The nanobody covered a largely hydrophobic helical surface, together with a neighbouring strand and loops, on a LytTR family transcriptional regulator from Alcanivoracaceae. Every structure and effect described here came from computer prediction of the interface, not from measurement.

Target, possibly a single domain of the protein: MPSLTVRQDGPLTLVELPDGIDVDPAVQWRIYRQRLALFHMHGERRQHVIYRGNIGSLDMRAARFACGNDFARITAHKVIVLESALNRTFAHMMLTLNKPAFTVSTALSLEQARTRLLSELPPDAGNSPLAASVKGR

Starting nanobody: EVQLVESGGGLVQPGGSLTLSCAASGSGIIVYYMAWYRQAPGKKRELVAGITFGGSTNYMDSVKGRFTISRDNAKNSVYLQMNSLRAEDTAVYYCAAIIFRAGNARIYWGQGTLVTVSS

A model of the two together, with the target as the first chain:
Amino acid sequence: MPSLTVRQDGPLTLVELPDGIDVDPAVQWRIYRQRLALFHMHGERRQHVIYRGNIGSLDMRAARFACGNDFARITAHKVIVLESALNRTFAHMMLTLNKPAFTVSTALSLEQARTRLLSELPPDAGNSPLAASVKGR
Amino acid sequence: EVQLVESGGGLVQPGGSLTLSCAASGSGIIVYYMAWYRQAPGKKRELVAGITFGGSTNYMDSVKGRFTISRDNAKNSVYLQMNSLRAEDTAVYYCAAIIFRAGNARIYWGQGTLVTVSS
């Protein structure tokens, strides 16, 4: 099975979930630990993070944790990429039941998610590799 | 144990009608959402129609006006009435559901039922 990965992608954090993963408290804690490590490694700025992948099941304790204060302390904006109608319905149901303490939105593609989150960052937040622009600071 | 069982597939002529049924069984379940998907050979599985516990429905564009989804919450069952069938509707039809049980929400799939629309 493809593994769960959490990585820094320029100024963004990317969480890749294996297709059909069962999300229980242990899985959610693994994600939290890895996101927290990246948070500390990258200046302790709350993350603009993309979650990508279809889930097969979700434990209610895991859902509550994912929407709770620990994640809120490290999250600026979470975008969930959901390609299937069934998974979109599943996510909307879970967000309605658990009401996260931070901004969550959905996107139809990784590119849409990236564009949205990058537009929320200050200019030069590690996303200006050449600074070839003639405009001023 | 939770199971979804589909029935009602078969061979039908173009322009004909068919009703698919799917029942969710299991102790202590709450069925939040039920849907029909279909998959033709060599194609991706696609949503046909879905229905929430409260009765809100959604349909793919090509079946609107021809197919009707309904559910019976007391029986944890969903039905797909398919009218004015076309050759392009030929596929294996799968029931899907989002079901709560024992503190866990999970997506379940049925085994599939074949619908063939052919002269």

Residues were numbered sequentially along each chain, not by an antibody convention. The binder's third complementarity-determining region (CDR3) ran beside the target strand, with Gly103, Ala105 and Ile107 forming backbone hydrogen bonds to target Met60, Leu58 and Gly56, respectively. Each design was built from and compared with the reference, the best sequence up to that point, which was initially the starting nanobody.

## Design 1: positions 106 and 107

Swapping arginine 106 to glutamate and isoleucine 107 to valine, both in CDR3, was predicted to diminish binding. Glu106 still lay against target Ser57, but the salt bridge to target Asp22 was gone. Val107 kept the backbone bond and the contacts with target Leu86 and Phe90. Charge reversal near Asp22 was a plausible cause, although the two effects were not separated. Neither swap was kept.

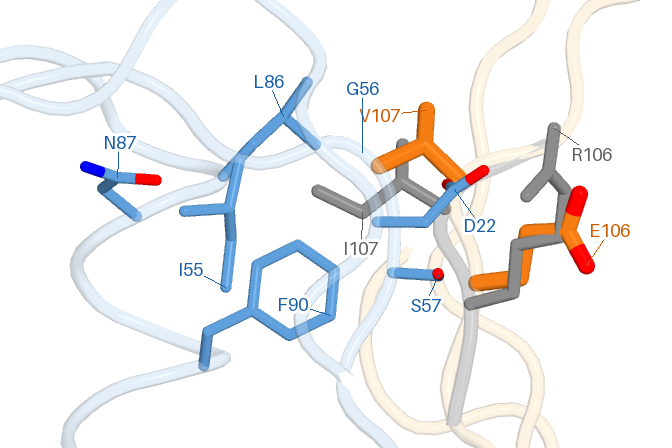
Arginine 106 to glutamate and isoleucine 107 to valine, with old side chains in gray, new ones in orange, and target residues including Asp22, Ser57, Leu86 and Phe90 in blue. These views use one predicted model apiece and draw its polar contacts as dashes; the text counts only contacts that most of the models share.

## Design 2: position 32

The CDR1 swap of tyrosine 32 to valine left the modelled interface about the same, and the reference stood. Both side chains touched target Met93, suggesting that this contact did not require an aromatic ring.

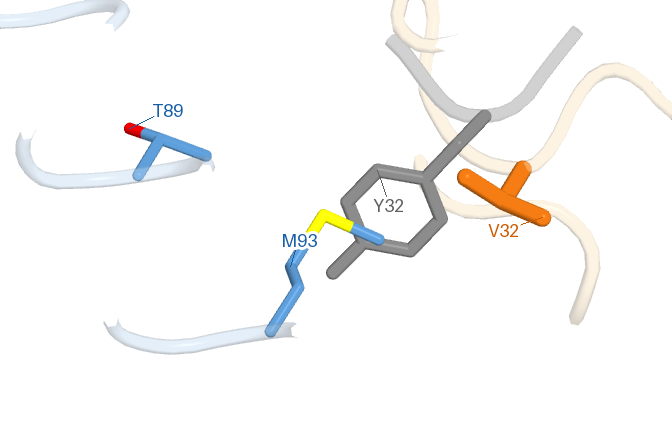
Tyrosine 32 to valine, beside target Thr89 and Met93.

## Design 3: position 105

Changing alanine 105 to phenylalanine in CDR3 made no appreciable difference to predicted binding. The backbone bond and the contact with target Phe90 remained, and the ring also reached target Met60, Met93, Met94 and Leu97. Binder Tyr33, meanwhile, lost touch with target Leu86. The extra hydrophobic contact brought no net benefit, so alanine stayed.

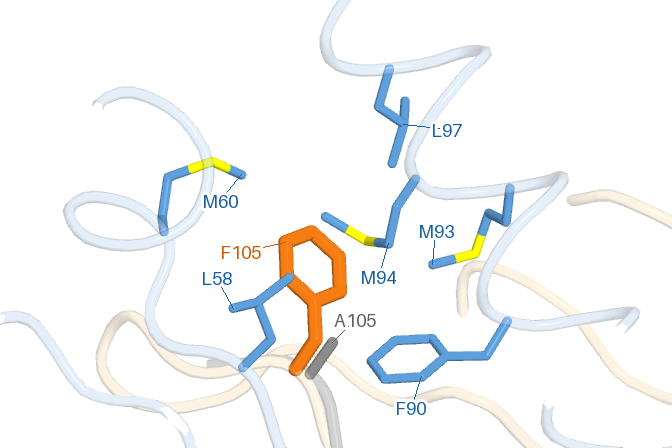
Alanine 105 to phenylalanine, among target Leu58, Met60, Phe90, Met93, Met94 and Leu97.

## Design 4: position 106

On swapping arginine 106 to histidine, the modelled interface deteriorated sharply. The binder could not be placed reliably, leaving its new contacts unknown. Histidine, shorter and mostly uncharged, probably could not replace the salt bridge to target Asp22. Arginine was retained.

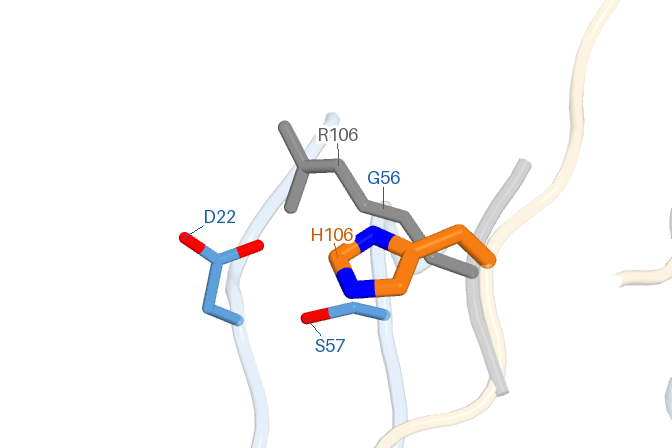
Arginine 106 to histidine, near target Asp22, Gly56 and Ser57.

## Design 5: positions 33 and 58

Two swaps, tyrosine 33 to arginine in CDR1 and asparagine 58 to glutamate in CDR2, were together predicted to boost binding. Binder Asn58 had made no consistent contact, whereas Glu58 formed a salt bridge with target Arg88. Arg33 kept the tyrosine's contact with target Thr89 but not with Leu86. The new charge pair was a likely contributor, though neither swap was tested alone. Both entered the reference.

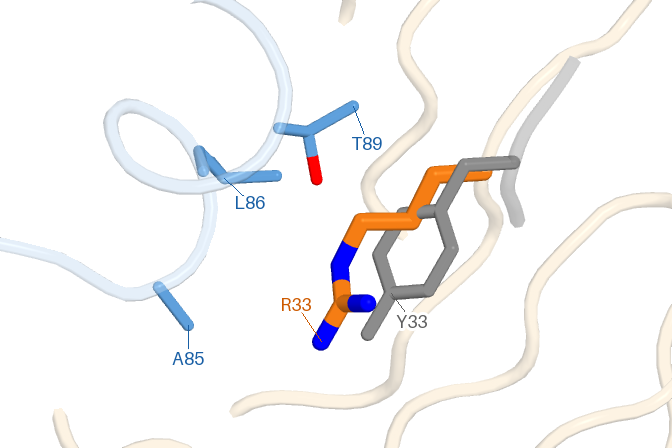
Tyrosine 33 to arginine, facing target Ala85, Leu86 and Thr89.

## Design 6: positions 33 and 107

Combining arginine 33 to valine with isoleucine 107 to aspartate was predicted to diminish binding greatly, and both swaps were dropped. No dependable arrangement of the complex emerged. Placing a charge where isoleucine had met target Leu86 and Phe90 was probably costly, but replacing Arg33, which had rested on target Thr89, may also have mattered.

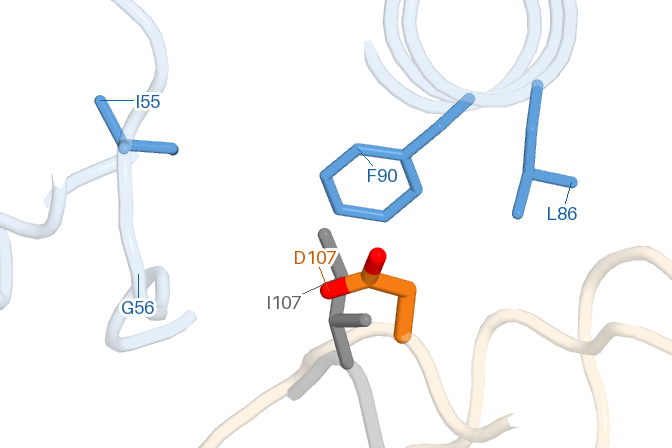
Isoleucine 107 to aspartate, with target Ile55, Gly56, Leu86 and Phe90.

## Design 7: position 107

With isoleucine 107 to methionine as the only swap, the modelled interface deteriorated severely. Methionine touched target Leu86 but lost Phe90 and the backbone bond to Gly56. The binder's framework residues Tyr37 and Trp109 also came away from Leu86. Hydrophobicity alone thus seemed insufficient, and the branched isoleucine was kept.

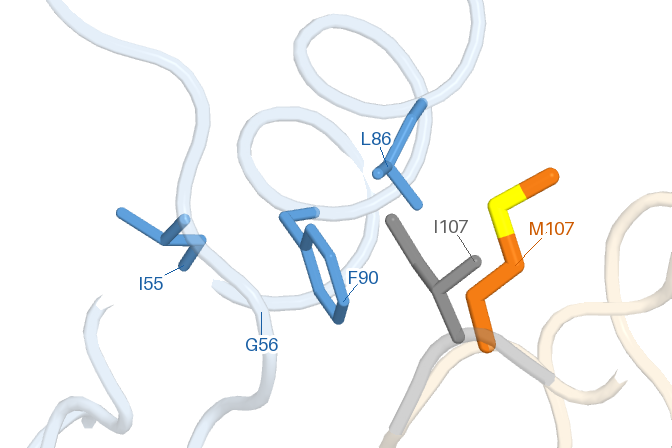
Isoleucine 107 to methionine, near target Gly56, Leu86 and Phe90.

## Design 8: position 105

The swap of alanine 105 to valine diminished predicted binding and was set aside. Valine preserved the backbone bond to target Leu58 and the contacts with Phe90 and Met93, but binder Ile98 no longer reached Phe90. Because the larger phenylalanine had been tolerated, branching next to the backbone was a likelier problem than size.

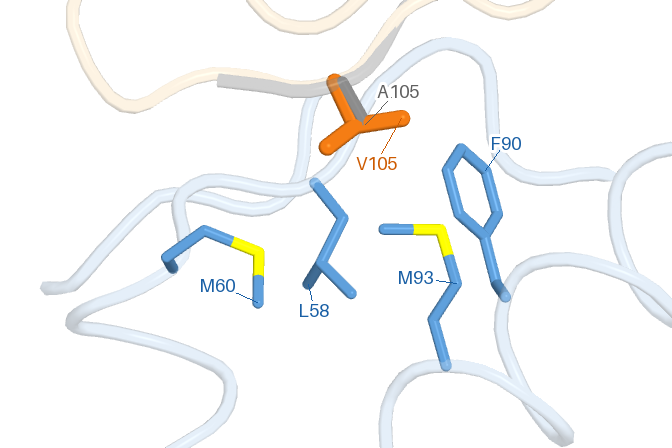
Alanine 105 to valine, beside target Leu58, Met60, Phe90 and Met93.

## Design 9: position 105

Changing alanine 105 to histidine caused a large deterioration of the modelled interface, so alanine again remained. The complex was too uncertain for contacts to be assigned. A polar ring may have been poorly suited to the nonpolar surroundings of target Phe90 and Met93, which had accepted phenylalanine.

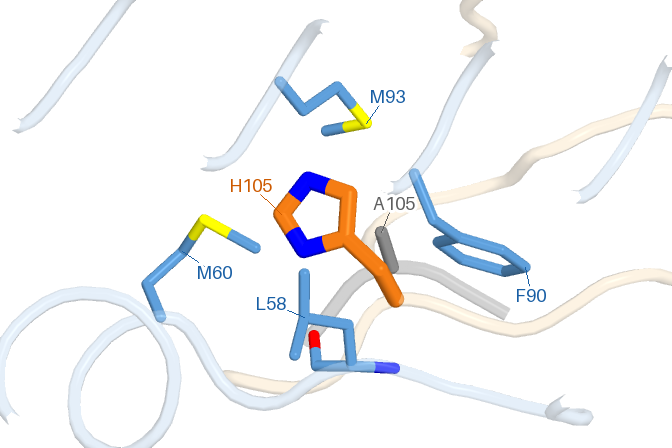
Alanine 105 to histidine, overlaid on the reference pose with target Leu58, Met60, Phe90 and Met93.

## Design 10: position 107

Swapping isoleucine 107 to tyrosine was predicted to diminish binding steeply, and the reference was unchanged. No trustworthy binding geometry was obtained. The bulky ring perhaps could not fit against target Leu86 and Phe90 while the backbone stayed paired with Gly56.

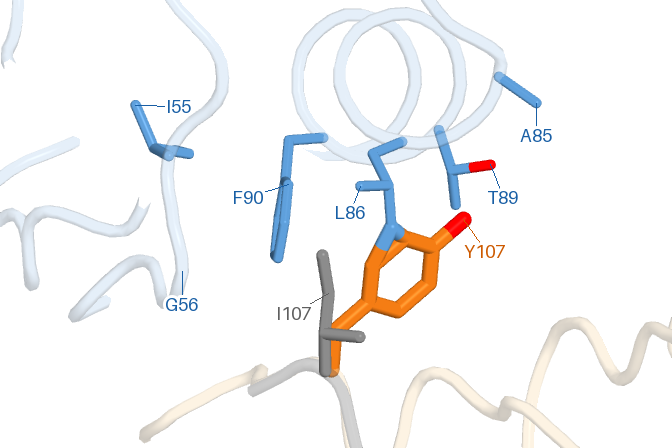
Isoleucine 107 to tyrosine, with target Gly56, Ala85, Leu86, Thr89 and Phe90.

## Design 11: position 33

After the swap of arginine 33 to asparagine, the modelled interface deteriorated markedly. Asparagine stayed against target Thr89 and added a hydrogen bond to it. Elsewhere, binder Trp109 lost target Leu86 and binder Phe100 gained target Met93. These modest shifts did not explain so large an effect. The swap was not adopted.

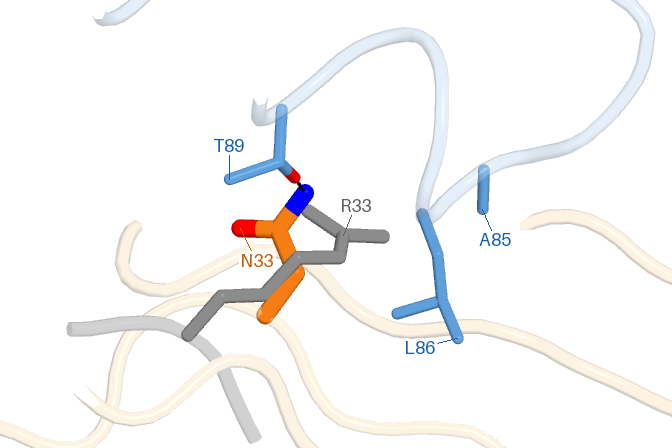
Arginine 33 to asparagine, facing target Ala85, Leu86 and Thr89.

## Design 12: position 53

In CDR2, changing phenylalanine 53 to leucine improved the modelled interface, and this design became the reference. Neither side chain made lasting contact with the target. Binder Arg33, however, exchanged simple packing against target Thr89 for hydrogen bonds to that residue and to the Ala85 backbone. The benefit may have been indirect, through adjustment of the neighbouring loops.

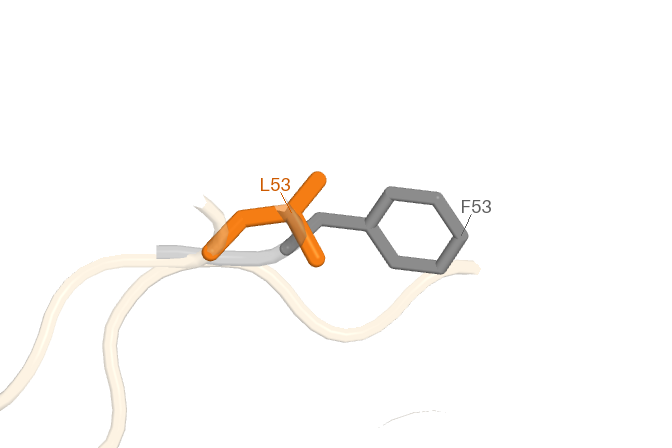
Phenylalanine 53 to leucine, with no target residue near enough to be shown.

## Design 13: position 104

The CDR3 swap of asparagine 104 to arginine left predicted binding essentially level. A hydrogen bond to the backbone of target Asp59 gave way to a salt bridge with its side chain, a hydrogen bond to target Ser57 and packing against both. Binder Arg33 lost its hydrogen bonds and its contact with target Leu86, possibly offsetting these gains. Asparagine was kept.

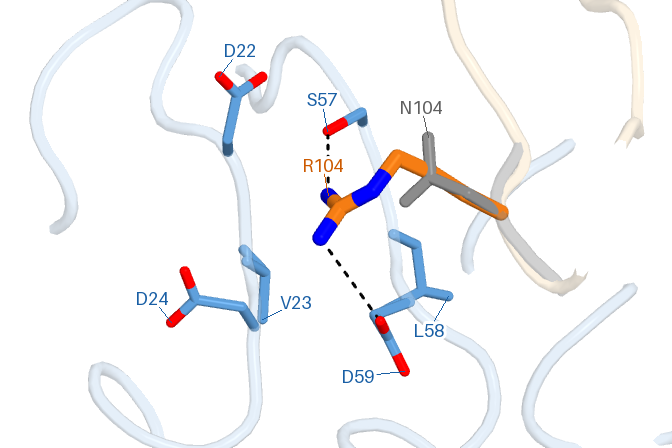
Asparagine 104 to arginine, near target Asp22, Asp24, Ser57 and Asp59.

## Design 14: position 100

Changing phenylalanine 100 to valine in CDR3 was predicted to diminish binding drastically. The ring had lain against target Met60 and Met93, whereas valine only grazed Met93, and binder Arg33 lost its hydrogen bonds as well. Valine appeared too short to cover these methionines, and phenylalanine stayed.

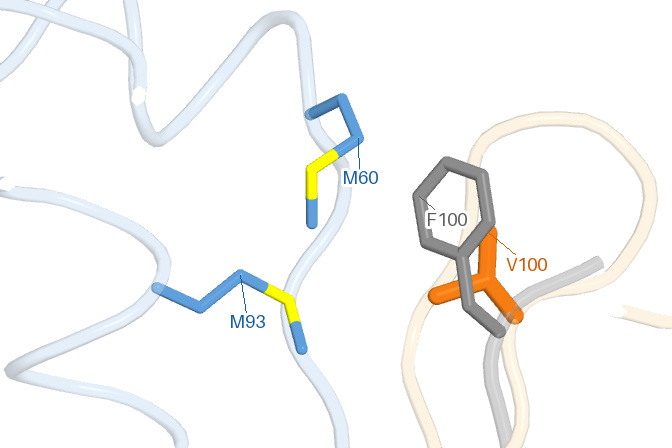
Phenylalanine 100 to valine, beside target Met60 and Met93.

## Design 15: position 33

When arginine 33 to asparagine was repeated, now alongside binder Leu53, the modelled interface again deteriorated greatly and the swap was discarded. Asparagine kept a hydrogen bond to target Thr89 but gave up arginine's contacts with Ala85 and Leu86. A short polar side chain seemed unable to cover enough of the helix.

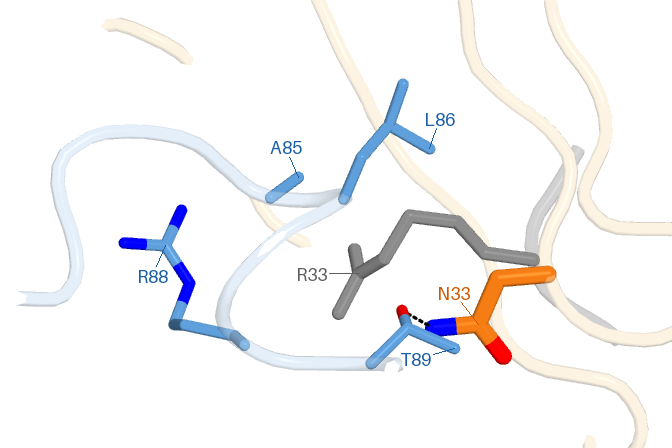
Arginine 33 to asparagine, with target Ala85, Leu86, Arg88 and Thr89.

## Design 16: position 33

Swapping arginine 33 to phenylalanine was predicted to boost binding and was carried into the reference. The ring lay across target Ala85, Leu86 and Thr89, and a positive charge no longer sat close to target Arg88. Nonpolar coverage and relief of repulsion probably outweighed the loss of arginine's hydrogen bonds.

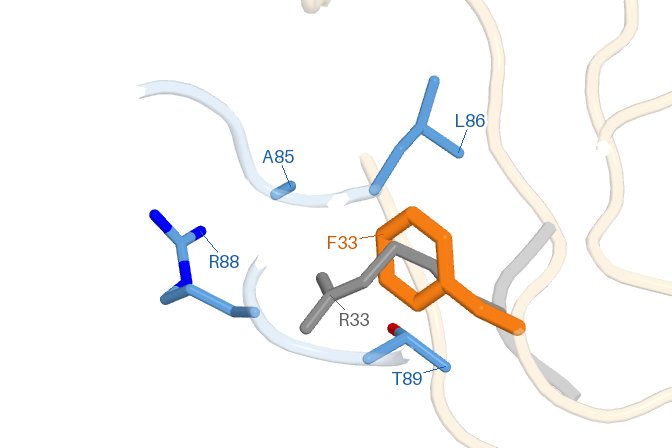
Arginine 33 to phenylalanine, facing target Ala85, Leu86, Arg88 and Thr89.

## Design 17: positions 33 and 98

With phenylalanine 33 to glycine in CDR1 and isoleucine 98 to valine in CDR3, the modelled interface deteriorated. Glycine only brushed target Leu86 and Thr89, while Val98 retained contact with target Leu86, Thr89 and Phe90. Among other shifts, binder Trp109 lost Leu86. Removal of the ring was the more visible change, but its effect was not isolated. Neither swap was kept.

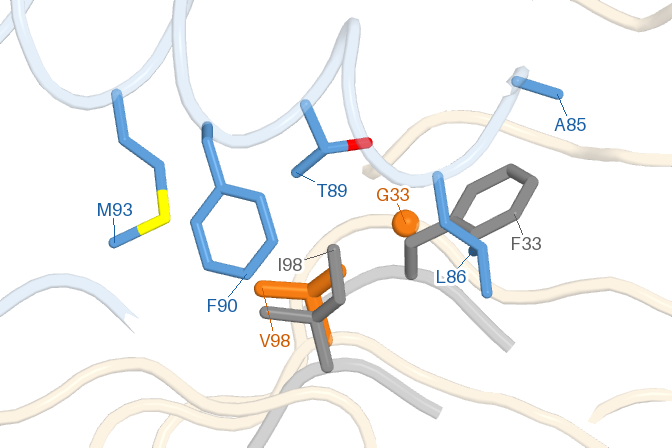
Phenylalanine 33 to glycine and isoleucine 98 to valine, with target Ala85, Leu86, Thr89, Phe90 and Met93.

## The resulting interface

Design 16 was the best overall, with a modelled interface much improved over the start. Its net swaps were tyrosine 33 to phenylalanine, phenylalanine 53 to leucine and asparagine 58 to glutamate.

Its sequence: EVQLVESGGGLVQPGGSLTLSCAASGSGIIVYFMAWYRQAPGKKRELVAGITLGGSTEYMDSVKGRFTISRDNAKNSVYLQMNSLRAEDTAVYYCAAIIFRAGNARIYWGQGTLVTVSS

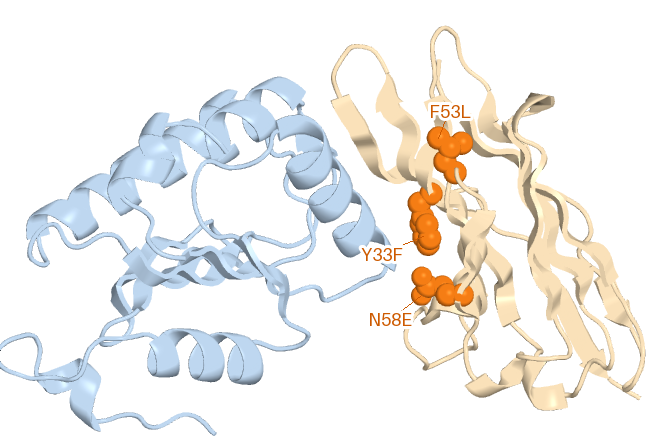
The whole final complex, with the target in pale blue, the binder in pale orange and side chains that differ from the start as orange spheres.

The predictions favoured a binder that paired its CDR3 backbone with the target strand and covered the hydrophobic surface around target Leu86, Phe90 and Met60. On the binder, this meant isoleucine at 107 and phenylalanine at 33 and 100, supported by Tyr37, Ile98 and Trp109. Complementary charges flanked this core, with binder Arg106 facing target Asp22 and binder Glu58 facing target Arg88. Leucine was preferred to phenylalanine at binder position 53, alanine sufficed at 105, and positions 32 and 104 each tolerated the one alternative tried. The predictions argued against removing the positive charge at 106, changing the shape or polarity of 107, placing valine or histidine at 105, and using short side chains at 33 or 100.